# Side chains at the interface of a nanobody and FliS

The target is the bacterial flagellar secretion chaperone FliS: MDQRRHAERTYHSVRVKTASGPRVILMFYEGGLKAAGLAKRKIIEGNIREAYKYRGKLLCVLSGLLSSLTVEAGHKEVNSFLFLYSYMSKLAREAQIDKQDHASFDEIMRILTELRSSWQRMLVDNGIV

The starting binder is a nanobody: QVQLVEYGGGSVQAGGYLRLSCVASGSTISTYLVGWYRQAPGKERELVASILGSGSANYADSVKGRFTISRDNAKNTVYLQMNSLKPEDTAVYYCAAVKLASPFREYWGQGTQVTVSS

A model of the two together, with the target as the first chain:
Amino acid sequence: MDQRRHAERTYHSVRVKTASGPRVILMFYEGGLKAAGLAKRKIIEGNIREAYKYRGKLLCVLSGLLSSLTVEAGHKEVNSFLFLYSYMSKLAREAQIDKQDHASFDEIMRILTELRSSWQRMLVDNGIV
Amino acid sequence: QVQLVEYGGGSVQAGGYLRLSCVASGSTISTYLVGWYRQAPGKERELVASILGSGSANYADSVKGRFTISRDNAKNTVYLQMNSLKPEDTAVYYCAAVKLASPFREYWGQGTQVTVSS
């Protein structure tokens, strides 16, 4: 019984849903990229006050993405989007802006660039844009 | 549908190394976001490392510099090289993969036990 049940549950999946439509999610990725890029630029320019402003905008976007996630009830509550968005939020919150270190924003931009590209491709392939 | 199977778990002494494999079947995962997660007894599951289709990798602070995630798309496989293992790395390690497209379905392997002894 346990071995059969175990084998039957070896391959499972969890549906990840968003409360926002796919076009809105793309807008979040694009807005996050813009905010992260501006924060980085302001760090490089030594404009620490403006860098914090754009970090704040980035954090709002990431909060919106986190708020948009839903997961099927009764399943394990782990999903890769939750962790990836949370990781980026942690990077932004812990960024050493006052020390003119833009490394966290570089990493966030790298992640968001891939997410945007994949999401844009999906929208095009499905005739949404 | 995608099926994931983890290989390479086992017991090792502290300071040792292991290499985990996540082998996918059913569909190609070359464009998927793939992650390794772990869960120690009594703890919540946590991300260890993830890799995007581009090869861009991300790591938890606790494993940065010790673990390396990589992918071999010809073999439809994602690896986790674990070096300088510590007892606190003891956990069940899970592979998960999600296509960055609608419908969003995340596939999970059954997990493989890693035990690191003092």
């Amino acid at each position: 019984m346990d071995q059969r049940r175990h084998a039957e549950r070896t391959y499972h999946s969890v549906r990840v849903k968003t409360a926002s439509g796919p076009r809105v999610i793309l807008m979040f990725y694009e807005g996050g990229l813009k905010a992260a890029g501006l924060a980085k630029r302001k760090i490089i320019e030594g404009n620490i006050r403006e860098a914090y402003k754009y970090r704040g905008k980035l954090l709002c976007v990431l909060s919106g993405l986190l708020s948009s996630l839903t997961v099927e009830a009764g399943h394990k509550e782990v999903n890769s989007f939750l962790f990836l968005y949370s990781y980026m939020s942690k990077l932004a919150r812990e960024a050493q802006i006052d020390k003119q270190d833009h490394a966290s924003f570089d990493e966030i931009m790298r992640i968001l660039t891939e997410l945007r590209s994949s999401w844009q491709r999906m929208l095009v392939d499905n005739g949404i844009v | 549908q995608v099926q994931l199977v983890e290989y390479g778990g086992g017991s090792v002494q502290a300071g040792g190394y292991l290499r985990l494999s996540c082998v996918a079947s059913g569909s190609t995962i070359s464009t998927y976001l793939v992650g390794w997660y772990r869960q120690a007894p009594g703890k919540e599951r946590e991300l260890v490392a993830s890799i995007l289709g581009s090869g861009s990798a991300n790591y938890a602070d606790s494993v940065k510099g010790r673990f390396t995630i990589s992918r071999d798309n010809a073999k439809n496989t994602v690896y986790l090289q674990m070096n300088s293992l510590k007892p606190e790395d003891t956990a069940v390690y899970y592979c998960a993969a999600v296509k960055l497209a609608s419908p969003f379905r995340e596939y999970w392997g059954q997990g493989t036990q890693v035990t690191v002894s003092s």

The site has a helical face and an extended strand. The binder's CDR2 meets target Y87, R110, I111 and E114. Its CDR3 covers target F81, L115 and M122 and pairs with the strand around V14 and V16, while framework residues contact target S80 and F83.

Every structure and binding effect described here is computed rather than measured. Numbering is sequential along each chain, with no antibody scheme. Each variant is built on and compared with the reference, the best design so far.

## The strand pairing and the helical face

We begin with R to G at position 105. This CDR3 arginine packs and hydrogen-bonds with target S13, near the like-charged R15. The change is predicted to be deleterious, and no reliable pose emerges. Glycine removes the charge repulsion, but its flexibility may undermine the strand pairing.

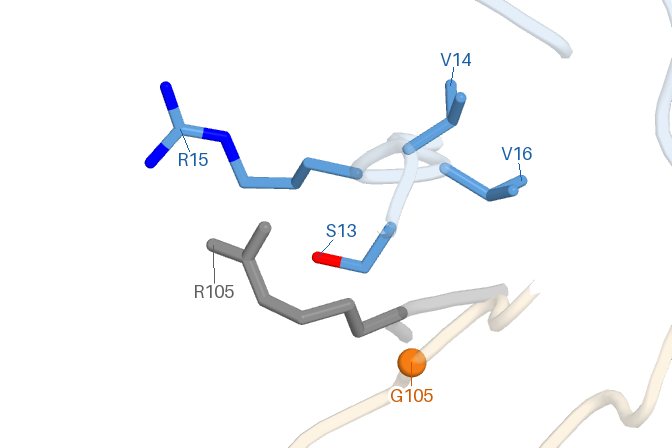
R to G at position 105, laid onto the reference pose, with the old side chain gray, the new residue orange and target S13, V14, R15 and V16 blue. The close-ups each come from a single predicted structure, whose polar contacts are dashed; the discussion ignores those that don't recur across predictions.

Next comes L to Y at position 52, where the CDR2 leucine lies against target E114. The variant is a poorer predicted binder. Its placement is uncertain, but the ring may be too bulky to fit against the helix.

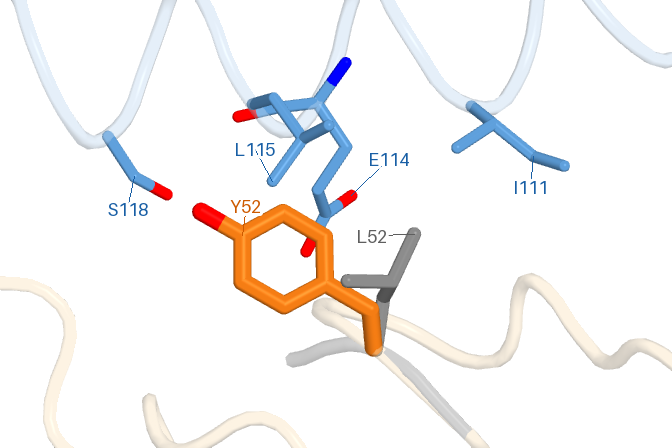
L to Y at position 52, laid onto the reference pose, near target I111, E114, L115 and S118.

Consider E to A at position 106. The glutamate pairs its backbone with target V14, touches N79 and hydrogen-bonds to S80. By the model, this variant is less likely to bind, and it has no dependable pose. Alanine cannot make the side-chain bonds, which may matter in this reference.

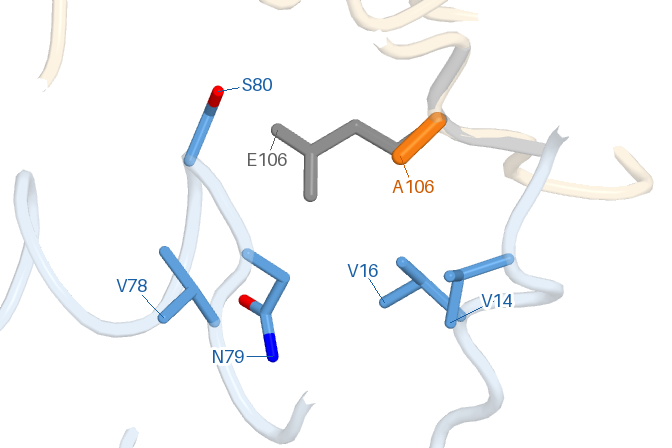
E to A at position 106, laid onto the reference pose, near target V14, V16, N79 and S80.

Now take S to N at position 50 with L to F at position 100. The serine has no lasting target contact, and the leucine packs against target F81, L115 and S118. The pair is predicted to be beneficial and becomes the reference. N50 reaches target F83, while F100 keeps the leucine's partners, perhaps filling the space better. This variant alone cannot divide the credit.

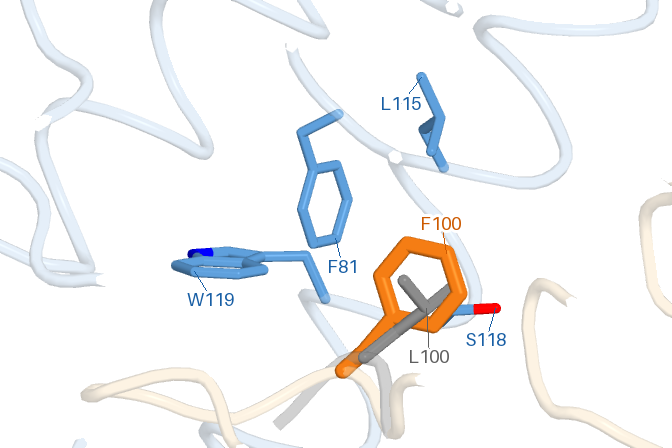
L to F at position 100, with target F81, L115, S118 and W119.

On this background we repeat R to G at position 105, where the arginine still sits near target R15. A much weaker binder is expected. Again no pose is trustworthy, suggesting that glycine costs more than the nearby like charge does.

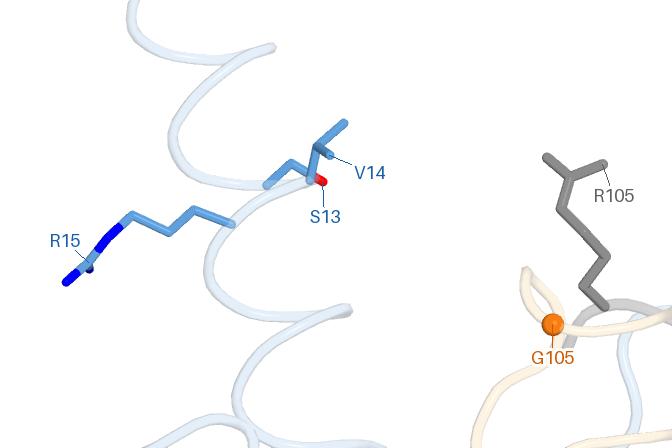
R to G at position 105, beside target S13, V14 and R15.

## CDR2 at target E114 and the tip of CDR3

The next change is S to L at position 54. The serine hydrogen-bonds to target E114 through both backbone and side chain. The prediction is neutral, so the reference stays. Leucine keeps the backbone bond and rests against E114, and binder S56 gains a backbone bond there, which may offset the lost hydroxyl.

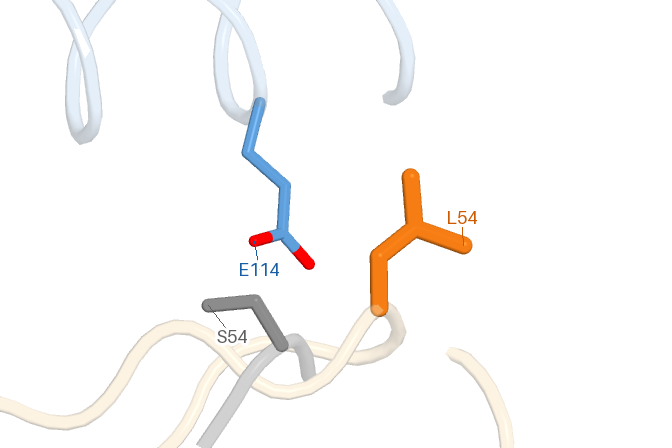
S to L at position 54, beside target E114.

With A to V at position 101, we alter a residue that only grazes target W119 and M122. Predicted binding is essentially unchanged, and alanine is retained. Valine makes equally faint contact, so its extra carbons seem to add little.

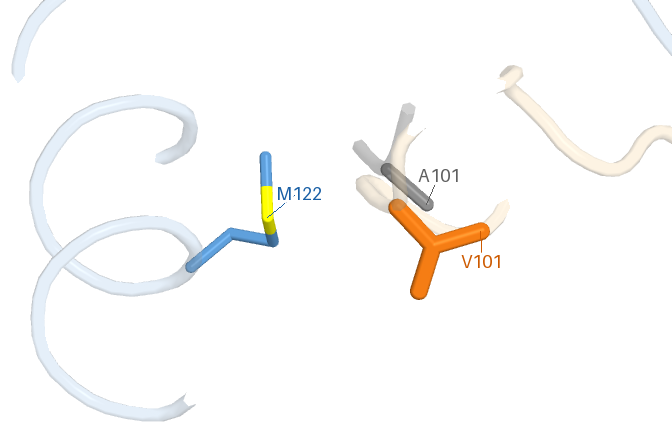
A to V at position 101, near target M122.

Then comes S to N at position 56, where the serine now has no persistent target partner. This is a better predicted binder and the new reference. Asparagine packs against target R110 and hydrogen-bonds to E114, probably because its amide reaches farther than the hydroxyl.

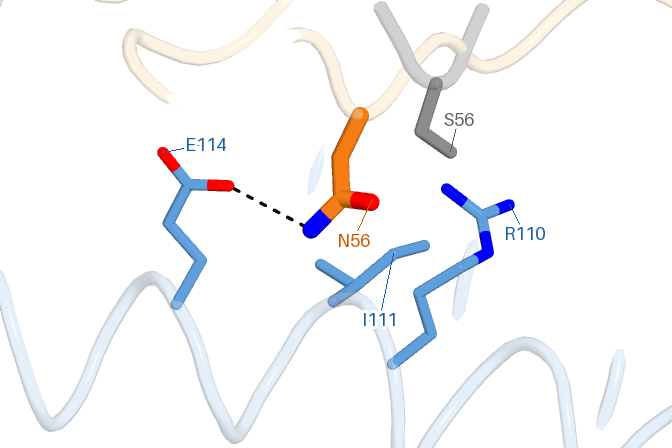
S to N at position 56, with target R110, I111 and E114.

## CDR3 and the turn of CDR2

F to L at position 100 removes the ring from target F81, L115 and S118 while keeping binder N50. The reversal is predicted to be deleterious. Leucine loses target L115, and binder N56 no longer packs on target R110. With position 100 isolated, the result suggests that the larger ring fills this hydrophobic patch better.

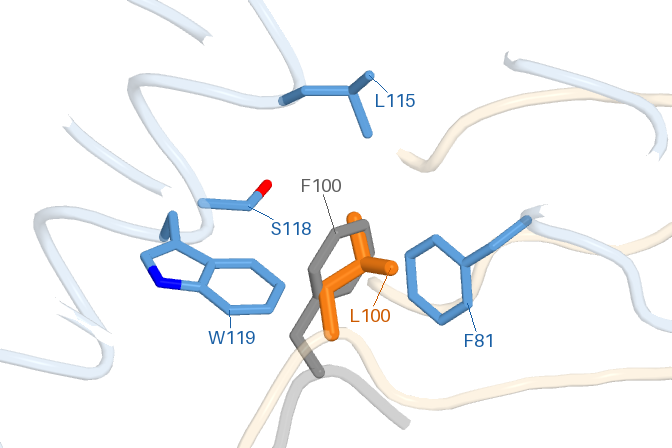
F to L at position 100, with target F81, L115, S118 and W119.

Another variant combines A to V at position 57 with P to D at position 103. The alanine brushes target R110, and the proline rests on target K17. The model finds it far less likely to bind. V57 gains a backbone bond to target R110, while D103 finds no stable partner despite the basic residues nearby. Losing proline's rigidity may hurt, but the two effects cannot be separated.

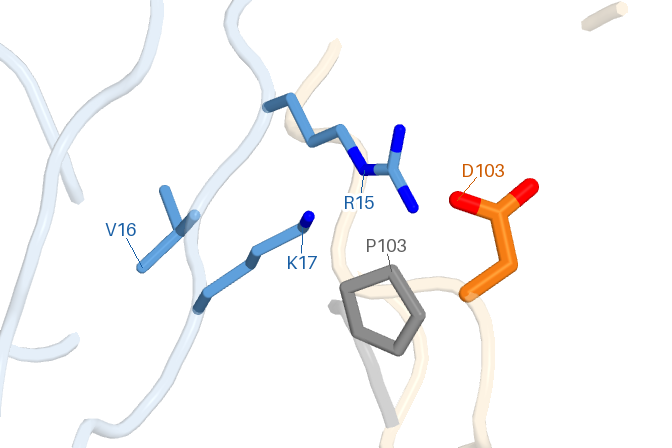
P to D at position 103, near target R15, V16 and K17.

We turn to E to T at position 106, where glutamate still engages target V14, N79 and S80. The variant is expected to be a weaker binder. Threonine holds none of these contacts, and the salt bridge from binder D61 to target K90 also disappears. Here, a shorter side chain seems unable to replace glutamate's bonds.

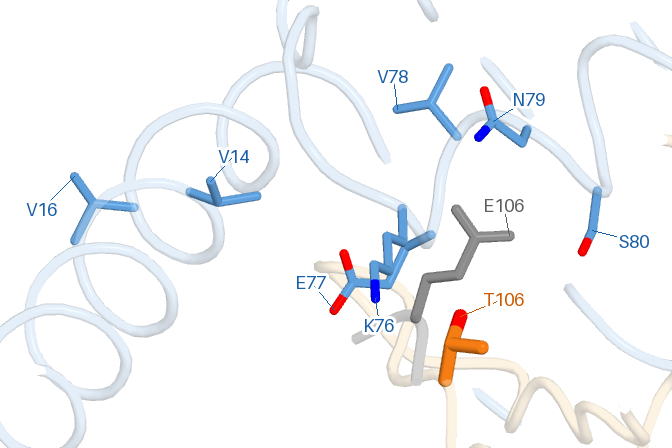
E to T at position 106, near target V14, V16, N79 and S80.

G to R at position 53 adds a side chain to a residue whose backbone bonds to target E114. The change is predicted to be strongly deleterious. The bond survives, but the pose shifts and the arginine lies near target R121. Charge repulsion and loss of glycine's backbone freedom are both plausible causes.

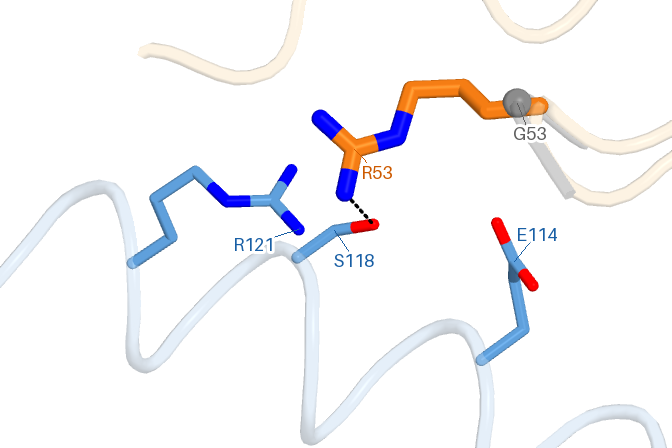
G to R at position 53, with target E114, S118 and R121.

## Around target F83 and Y87, and back along CDR3

Consider N to A at position 58, where asparagine packs against target Y87 and I111. The variant is a far better predicted binder and becomes the reference. Alanine touches target F83 and Y87, binder N50 bonds to the backbone of target S80, and binder L33 reaches target F81. A methyl group probably lets the surfaces settle together without burying a polar amide.

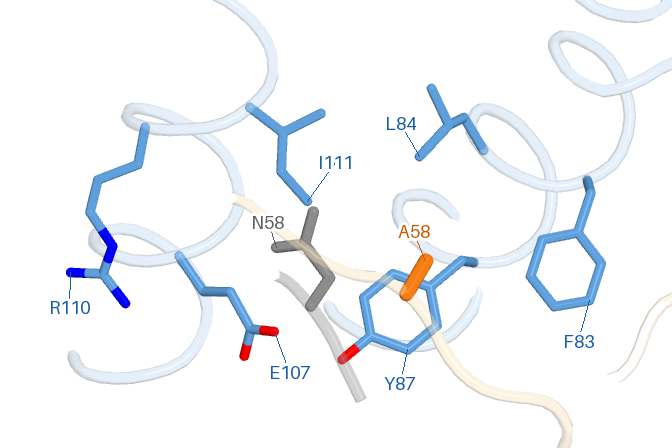
N to A at position 58, with target F83, L84, Y87 and I111.

We next pair L to Y at position 52 with F to L at position 100. The leucine now contacts target L84, E114 and L115, and the ring contacts target F81, L115, S118 and W119. A much weaker binder is expected, with no reliable pose. Each change was unfavorable alone, and together they may spoil packing on both sides of target L115.

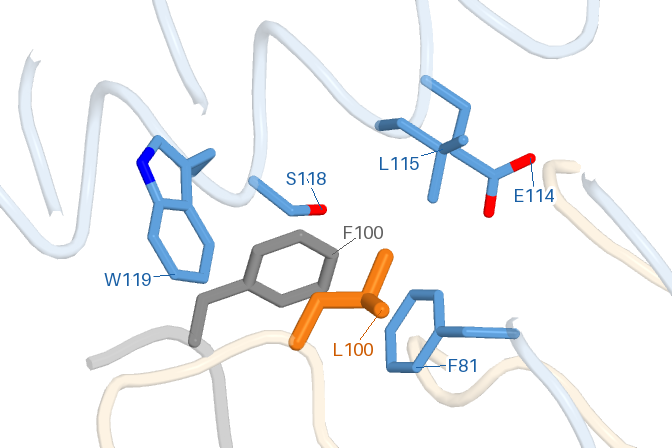
F to L at position 100, with target F81, E114, L115, S118 and W119.

N to W at position 56 replaces a residue that hydrogen-bonds to target E114 and the backbone of target R110. By the model, binding becomes much less likely. Tryptophan packs against target L84, Y87, E107 and I111, but both bonds vanish, as does the contact of binder A58 with target F83. The ring likely disrupts the close fit around it.

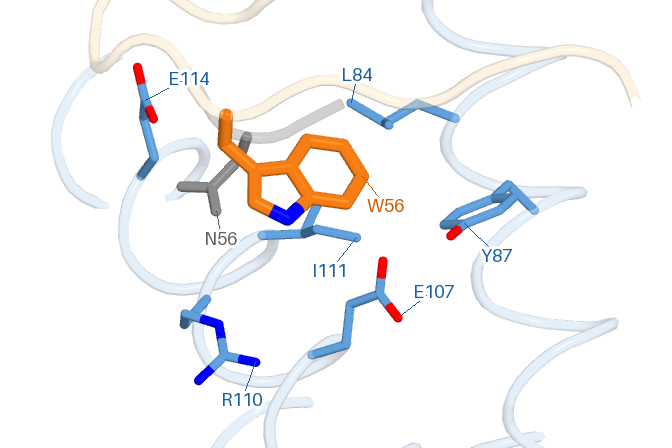
N to W at position 56, with target L84, Y87, E107, R110, I111 and E114.

We revisit E to A at position 106, where glutamate now bonds to target V14 and S80. This time the change is predicted to be neutral, and the reference stays. Alanine loses those bonds, while it and binder F104 touch target E77. The improved fit around CDR2 may make glutamate dispensable, although the contacts do not establish this.

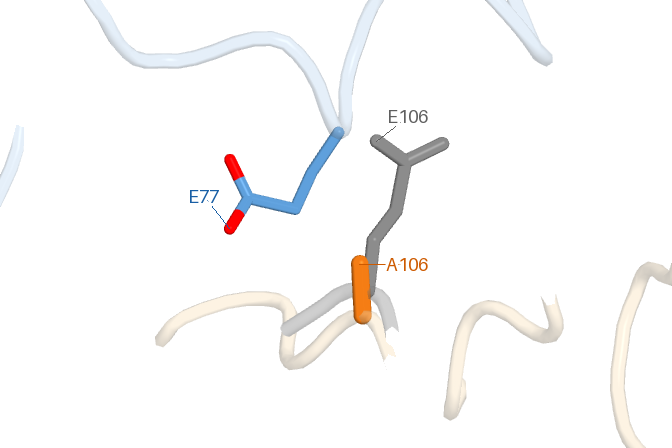
E to A at position 106, with the old binder laid onto the new pose, beside target E77.

Now combine N to Q at position 56 with A to S at position 58. The asparagine bridges target R110 and E114, and the alanine touches target F83 and Y87. This is a much poorer predicted binder. Q56 bonds to target R110 and touches I111 but loses E114, while S58 keeps only target Y87. The longer amide, the added hydroxyl or both may be responsible.

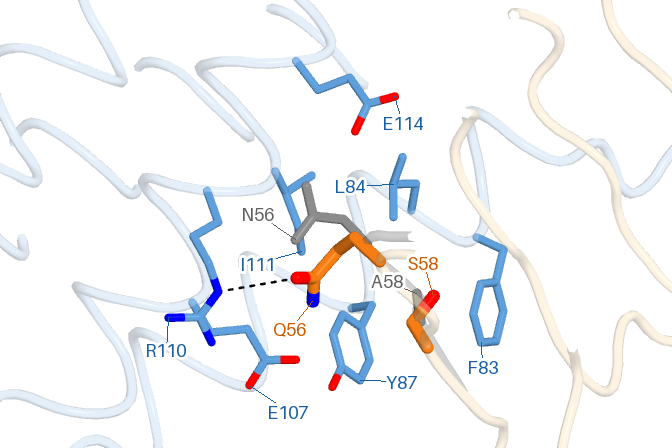
N to Q at position 56 and A to S at position 58, with target F83, Y87, R110, I111 and E114.

## What FliS asks of a binder

The best design carries S to N at position 50, S to N at position 56, N to A at position 58 and L to F at position 100. It has a confidently modelled interface and is a far better predicted binder than the start: QVQLVEYGGGSVQAGGYLRLSCVASGSTISTYLVGWYRQAPGKERELVANILGSGNAAYADSVKGRFTISRDNAKNTVYLQMNSLKPEDTAVYYCAAVKFASPFREYWGQGTQVTVSS

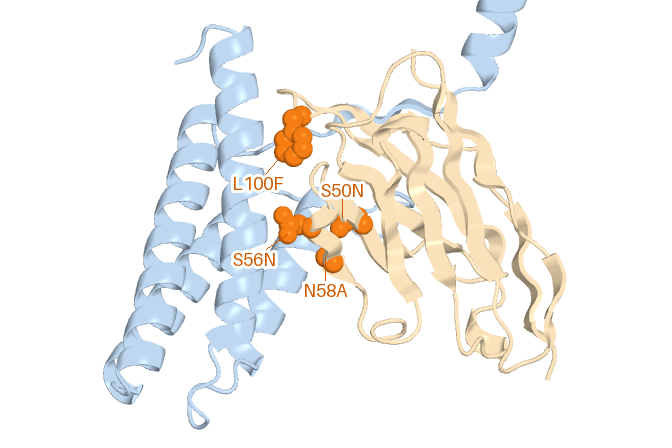
The final complex, with the target pale blue, the binder pale orange and the changed side chains as orange spheres.

On the helical face, the predictions favor phenylalanine at binder position 100, against target F81, L115 and W119, and leucine at 52, beside target L115. They favor a small nonpolar residue at 58, against target F83 and Y87, and a short amide at 56, bridging target R110 and E114. Binder N50 contacts target S80 and F83, though its own contribution is never isolated.

Along the target strand, binder F104 and E106 provide backbone pairing, and arginine is preferred to glycine between them. Glutamate at 106 matters in earlier references but can give way to alanine in the last. Binder positions 54 and 101 tolerate the hydrophobic replacements tried.

The predictions argue against bulky rings at binder positions 52 and 56, arginine in place of G53 near target R121, and glycine at 105. The paired changes at 57 and 103, and glutamine at 56 with serine at 58, are also best avoided.